# Substitutions in an antibody Fv against a winged helix-turn-helix regulator

The target is a winged helix-turn-helix transcriptional regulator from Streptomycetaceae.

Target sequence, possibly a single domain: MYVQVVHHIAEEIRTGRLPVGARLPAERDLAEQYGVAVNTVRRAVRELREQGLVITVPIKGTFVRAEKPSG

Starting Fv, with heavy (H:) and light (L:) chains each numbered sequentially: VH: QVQLVQSGAEVKKPGASVKVSCKGSGYNFILHYIHWVRQAPGQRLEWIGEILPGLREARYNQKFKGRVTLTVDISASTAYMELSSLRSEDTAVYYCARSGLIERALDIWGQGTLVTVSS VL: DVVMTQSPLSLPVTPGEPASISCRSSQSLVLRGGRITLNWYLQKPGQSPQLLIYGGSNRASGVPDRFSGSGSGTDFTLKISRVEAEDVGVYYCMQFFQTPFTFGQGTKVEIK

Predicted starting complex, target first:
Amino acid sequence: MYVQVVHHIAEEIRTGRLPVGARLPAERDLAEQYGVAVNTVRRAVRELREQGLVITVPIKGTFVRAEKPSG
Amino acid sequence: QVQLVQSGAEVKKPGASVKVSCKGSGYNFILHYIHWVRQAPGQRLEWIGEILPGLREARYNQKFKGRVTLTVDISASTAYMELSSLRSEDTAVYYCARSGLIERALDIWGQGTLVTVSS
Amino acid sequence: DVVMTQSPLSLPVTPGEPASISCRSSQSLVLRGGRITLNWYLQKPGQSPQLLIYGGSNRASGVPDRFSGSGSGTDFTLKISRVEAEDVGVYYCMQFFQTPFTFGQGTKVEIK
Repeated sequence: MYVQVVHHIAEEIRTGRLPVGARLPAERDLAEQYGVAVNTVRRAVRELREQGLVITVPIKGTFVRAEKPSG
Repeated sequence: QVQLVQSGAEVKKPGASVKVSCKGSGYNFILHYIHWVRQAPGQRLEWIGEILPGLREARYNQKFKGRVTLTVDISASTAYMELSSLRSEDTAVYYCARSGLIERALDIWGQGTLVTVSS
Repeated sequence: DVVMTQSPLSLPVTPGEPASISCRSSQSLVLRGGRITLNWYLQKPGQSPQLLIYGGSNRASGVPDRFSGSGSGTDFTLKISRVEAEDVGVYYCMQFFQTPFTFGQGTKVEIK
């Protein structure tokens, strides 16, 4: 379930529907949007961050960044 | 370290099938694509398809659709490419390579598996 | 399918001199958000390909800064500012704008 959320957001980033610098909706809003638990969204966002696709700025939110290939 | 290790060389007759394995280590196997790319002697690289192990979703080059099947064994961190109805023109080195979700940058490659199809 | 055309196909170079490889696509490789879907690889003799440049201009980890990529739309260039002996091999561009992902013919760089 969290893998589908990761994949969908990654495709939105890849296609430009979520451009570099765009702010992701809050985790509760994403959970409602995808019909999943908030903890599932938190795991998905953590994976996106670990892959370098987003960055979380405290208080300000989570934003799309340019991806680097990495292990 | 991140690496992909492929199964050994194969010699096959026309009409047979081959199944090449690709074992990944050192990274999150379920969230990186595994791509399959082949190179016939003296020819350019040719993309066969990709699979995202966490979704078990594969996309294929239409040239090979109907003859190629991509699968994964998540517990073994291993991807497989099976090519059926082999012809002499399928003789090539077959590579697996991984990418992230966006850049499709093939940043880690297997060592290659030579498949020879001859009568 | 997106057709990728490289030139030149053979590039003899003198060590220390620059080299330039062109890659043209049959359609734009720029996605809606400006993302460039073009990567470059080097296949040294007897080895698997290795990633050099991703997203048109970004050097992969461990790739020397003498390698640079540029271009947008349908025209892309890989430059080597000072060719070294270890740079010999076949250079490929690859598009990932749409499936099937496709490679150029390759440019064989060799020392003359």

All structures and outcomes here come from computational predictions of the binding interface, not from measurements.

## Trial 1: H:I102H

In what direction, if any, would H:I102H move predicted binding? Downward, so the starting design remains the incumbent, the best so far. H:I102 nestles against target I13, R14, L53 and E67, whereas histidine yields no reliable binding arrangement. A polar ring probably suits this partly hydrophobic patch poorly.

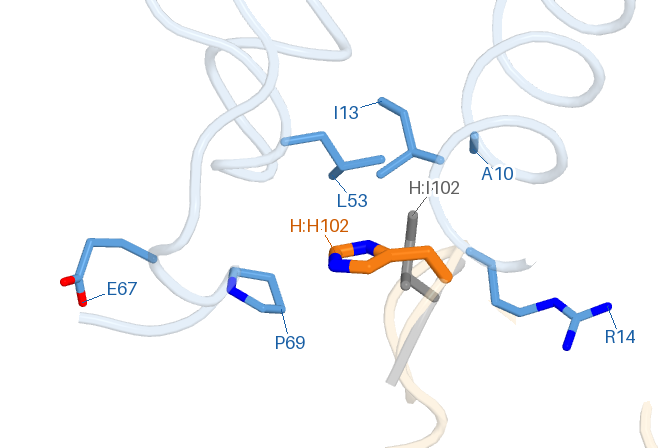
H:I102H, with the old side chain gray, the new one orange, and target A10, I13, R14, L53, E67 and P69 blue. These views use one predicted model apiece and draw its polar contacts as dashes; only those that persist from model to model count as bonds in the text.

## Trial 2: H:G100Y

With H:G100Y, is the binder predicted to become less sticky toward the target? Yes, less sticky, and glycine stays. H:G100 only grazes target E67, and the tyrosine variant cannot be placed with confidence. The loop may need glycine's small size or backbone flexibility.

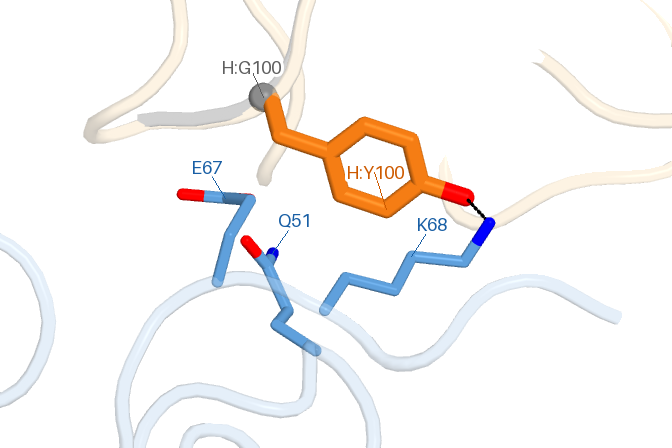
H:G100Y beside target Q51, E67 and K68.

## Trial 3: H:L31K

Does the H:L31K variant hold the target more tightly? Seemingly not; its predicted grip loosens greatly, and leucine stays. H:L31 rests against target V3 and E47, while lysine leaves the pose uncertain. Although E47 offers an opposite charge, hydrophobic packing probably matters more here.

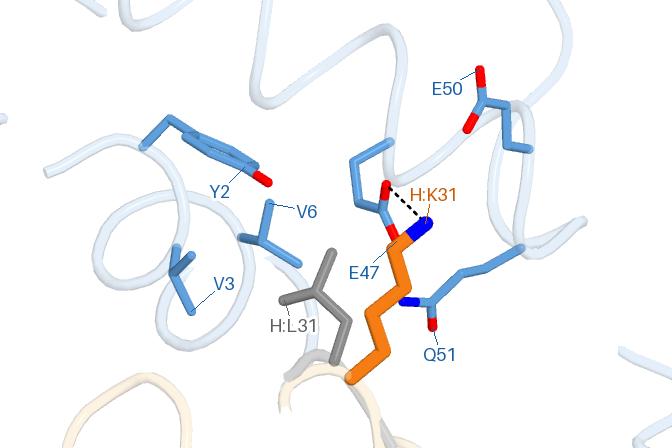
H:L31K near target V3, V6, E47 and Q51.

## Trial 4: H:I102V

Is predicted binding preserved with H:I102V? Preserved and improved, making this the incumbent. Valine keeps isoleucine's contacts with target I13, R14, L53 and E67 and adds A10. Still branched and nonpolar but a carbon smaller, it may settle more comfortably against the target helix.

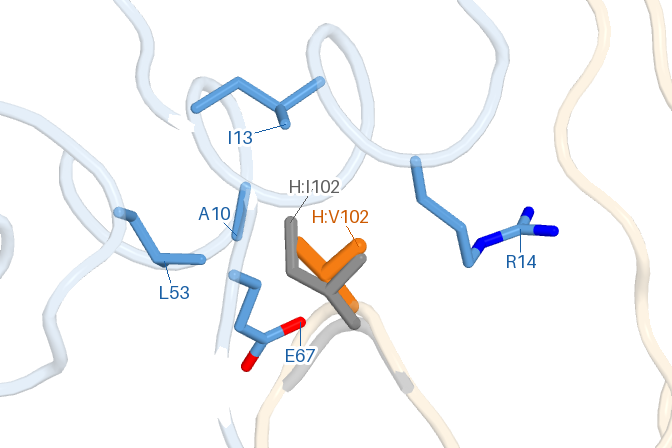
H:I102V among target A10, I13, R14, L53 and E67.

## Trial 5: H:D107G

Which way, if any, would H:D107G move computed binding? It stays about level, and the incumbent stands. Aspartate leans on target P69, whereas glycine makes no lasting target contact. That packing seems to contribute little in this design.

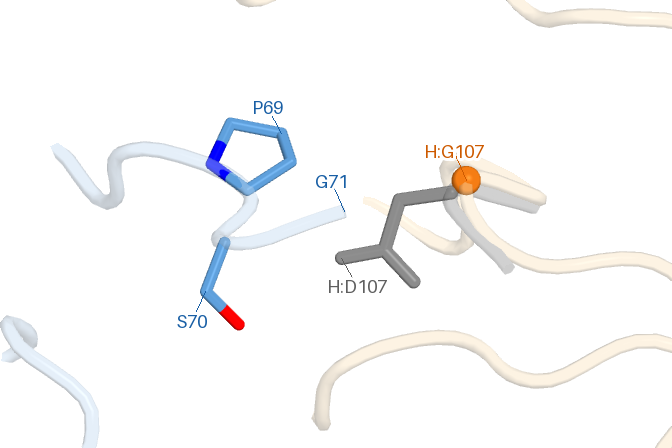
H:D107G beside target P69, S70 and G71.

## Trial 6: H:L31F

Does H:L31F make the binder less sticky? No, it is predicted to be about equally sticky, and leucine is retained. In the incumbent, H:L31 touches target V3, V6 and E47, with a backbone hydrogen bond to Q51. Phenylalanine packs against all of these plus Y2 and H7, but the backbone bond disappears, as does the hydrogen bond from H:Y33 to target H7. Broader packing and lost bonds may cancel out.

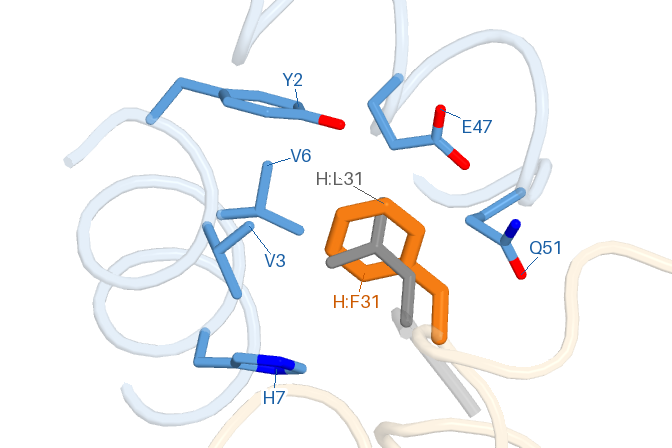
H:L31F among target Y2, V3, V6, H7, E47 and Q51.

## Trial 7: L:R35K

Does the L:R35K variant hold on more tightly? Seemingly yes, by prediction, and it becomes the incumbent. Arginine hydrogen-bonds to the backbone of target I13 and R14, which lysine merely brushes. H:L31 also loses its backbone bond to target Q51. The positive charge is conserved, but the contacts do not explain the gain.

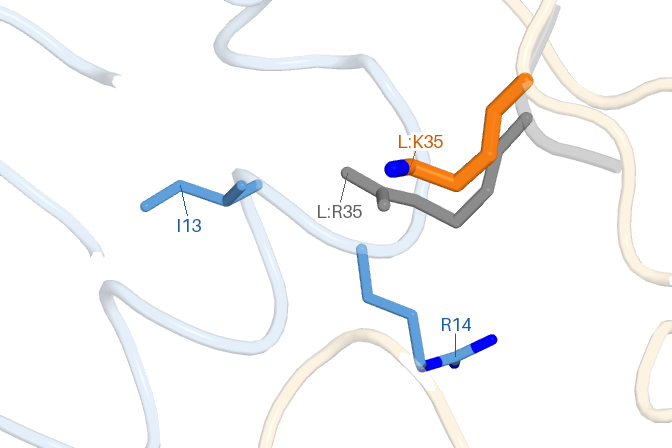
L:R35K beside target I13 and R14.

## Trial 8: H:E103F

Is modelled binding preserved with H:E103F? No, it is reduced, so glutamate stays. Both residues pack against target E67 and bond to it through their backbone. Elsewhere, H:L101 loses contact with target L53, while H:L31 regains its bond to target Q51. The bulky ring may unsettle packing along its own loop.

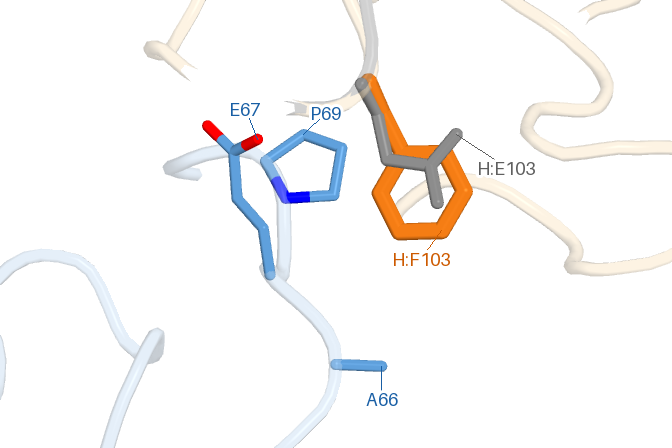
H:E103F near target A66, E67 and P69.

## Trial 9: L:Y54N

In what direction, if any, would L:Y54N move predicted binding? Sharply downward, leaving the incumbent in place. This framework tyrosine lies against target P69. Asparagine scarcely reaches that proline, and H:D107 loses contact with it too. Aromatic rings pack well on proline, which a small amide probably cannot match.

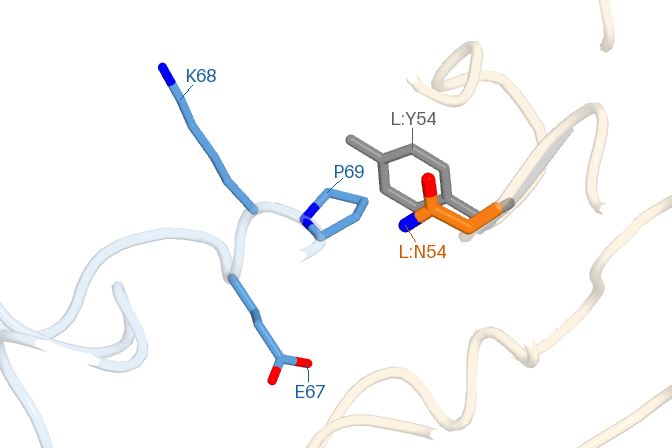
L:Y54N near target E67, K68 and P69.

## Trial 10: H:G54I

With H:G54I, is the binder expected to become less sticky? Yes, far less, and the substitution is dropped. Glycine just skims target V3, and isoleucine gives no dependable pose. A branched side chain may crowd the target or strain a loop shape that glycine permits.

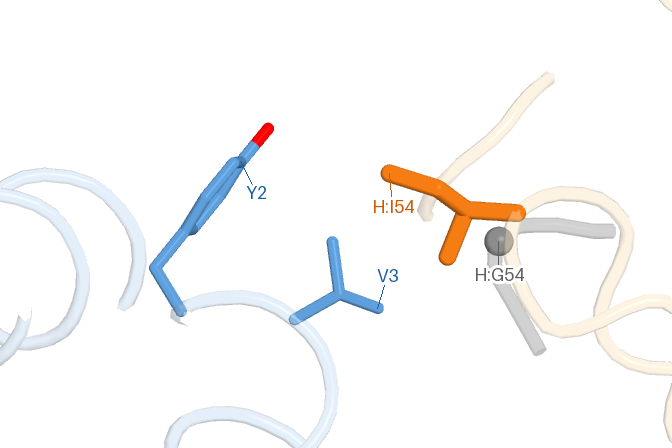
H:G54I beside target Y2 and V3.

## Trial 11: H:Y33S

Does the H:Y33S variant grip the target more tightly? Seemingly not; its modelled hold is much looser, so tyrosine stays. H:Y33 hydrogen-bonds to target H7, while the serine variant has no convincing placement. Serine also carries a hydroxyl, but probably lacks the necessary reach and bulk.

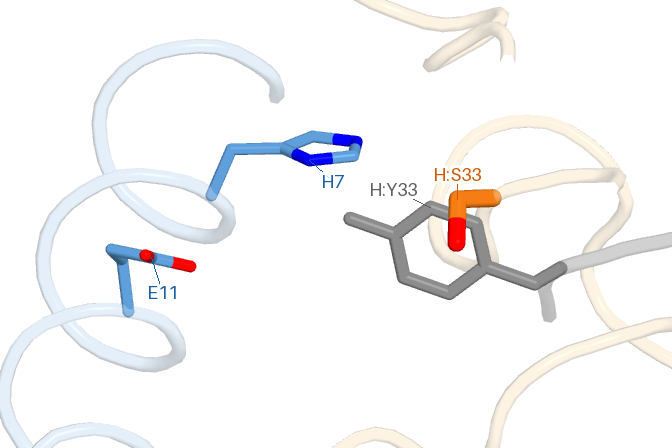
H:Y33S near target H7 and E11.

## Trial 12: H:N28R

Is predicted binding preserved with H:N28R? Yes, essentially preserved, and the incumbent keeps asparagine. A hydrogen bond to target E47 becomes a salt bridge. The cost of ordering a long side chain and drawing its charge from water may offset the attraction.

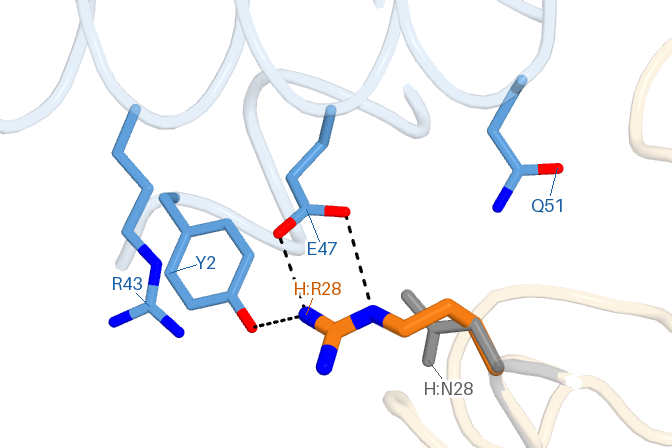
H:N28R near target Y2, R43, E47 and Q51.

## Trial 13: H:L55T

Which way, if any, would H:L55T shift computed binding? Downward, so leucine remains. H:L55 spans target V3, Q4 and H7, whereas threonine touches only H7. H:R59 also ends up near the similarly charged target R14. Reduced packing and added repulsion may both contribute.

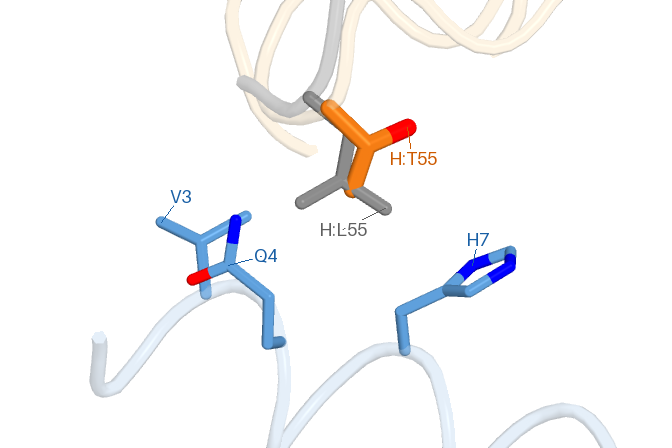
H:L55T beside target V3, Q4 and H7.

## Trial 14: H:H32F

Does H:H32F make the binder less sticky? Yes, according to the prediction, and histidine is kept. Its hydrogen bond to target Q51 gives way to simple packing, although H:L31 regains its backbone bond to Q51. The glutamine appears to favor a polar partner at this position.

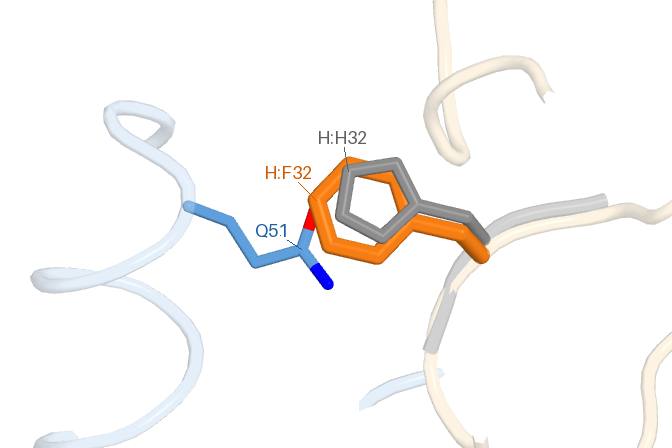
H:H32F beside target Q51.

## Trial 15: L:K35M

Does the L:K35M variant hold the target more firmly? Seemingly not; its predicted grip loosens, and lysine stays. Methionine loses lysine's light touch on target I13 and R14. H:L101 also leaves target L53, while H:L31 recovers its backbone bond to target Q51. A positive charge may help near this helix end, where backbone carbonyls are typically exposed, though charge alone cannot explain lysine's lead over arginine.

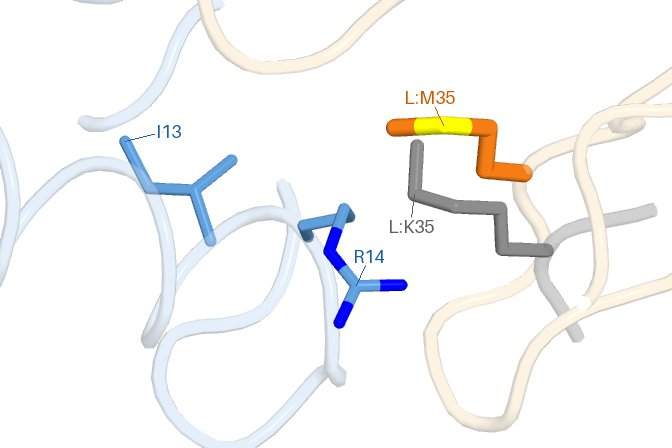
L:K35M beside target I13 and R14.

## Trial 16: L:F96E

Is predicted binding preserved with L:F96E? Preserved and improved, giving a new incumbent. Phenylalanine has no consistent target contact, whereas glutamate forms a salt bridge and a backbone hydrogen bond with target R14. That arginine also gains a backbone bond from H:V102 and packing from H:R104. At target P69, H:E103 gains contact as H:A105 and L:L51 lose it. Pairing R14 with an opposite charge plausibly draws the surrounding loops in.

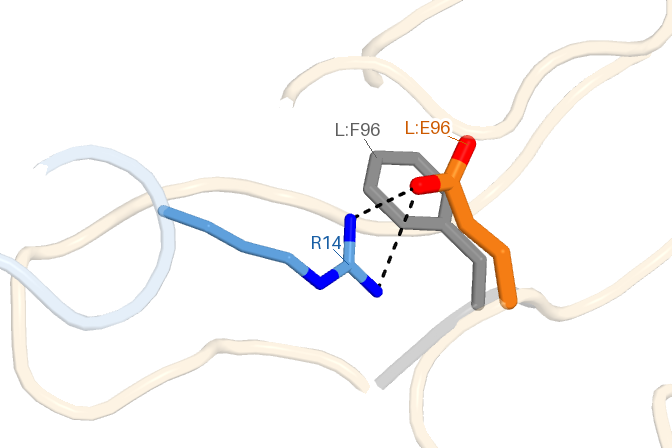
L:F96E beside target R14.

## H:I102V + L:R35K + L:F96E

Which design ranks highest overall? The one carrying H:I102V + L:R35K + L:F96E, which is predicted to bind far better than the start, with a confidently modelled interface.

Its sequence: VH: QVQLVQSGAEVKKPGASVKVSCKGSGYNFILHYIHWVRQAPGQRLEWIGEILPGLREARYNQKFKGRVTLTVDISASTAYMELSSLRSEDTAVYYCARSGLVERALDIWGQGTLVTVSS VL: DVVMTQSPLSLPVTPGEPASISCRSSQSLVLRGGKITLNWYLQKPGQSPQLLIYGGSNRASGVPDRFSGSGSGTDFTLKISRVEAEDVGVYYCMQEFQTPFTFGQGTKVEIK

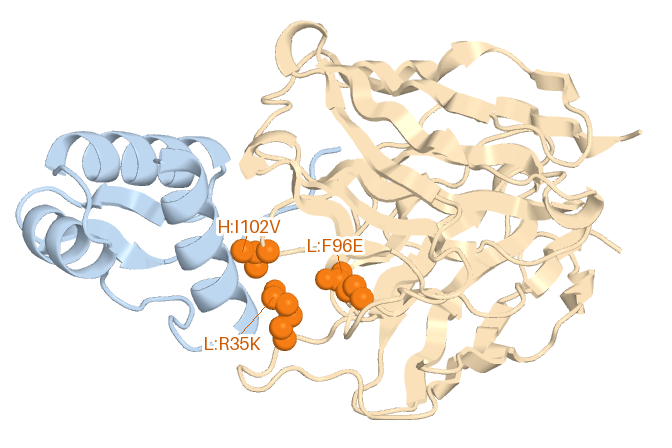
The whole complex, with the target pale blue, the binder pale orange, and the side chains of H:I102V + L:R35K + L:F96E as orange spheres.

What, then, does this target want from a binder? The predictions favor compact, nonpolar H:V102 against target A10, I13 and L53, acidic L:E96 facing target R14, and lysine at L:35. Around target V3, they favor substantial hydrophobic side chains: leucine at H:55, and leucine or phenylalanine at H:31. They also favor hydrogen bonds from H:Y33 to target H7 and from H:H32 to target Q51, with aromatic L:Y54 on target P69. H:28 and H:107 tolerate the substitutions tried.

The predictions argue against bulky replacements for H:G54 and H:G100, small polar replacements for H:Y33, H:L55 and L:Y54, lysine at H:31, histidine at H:102, and hydrophobic replacements for H:H32, H:E103 and L:K35.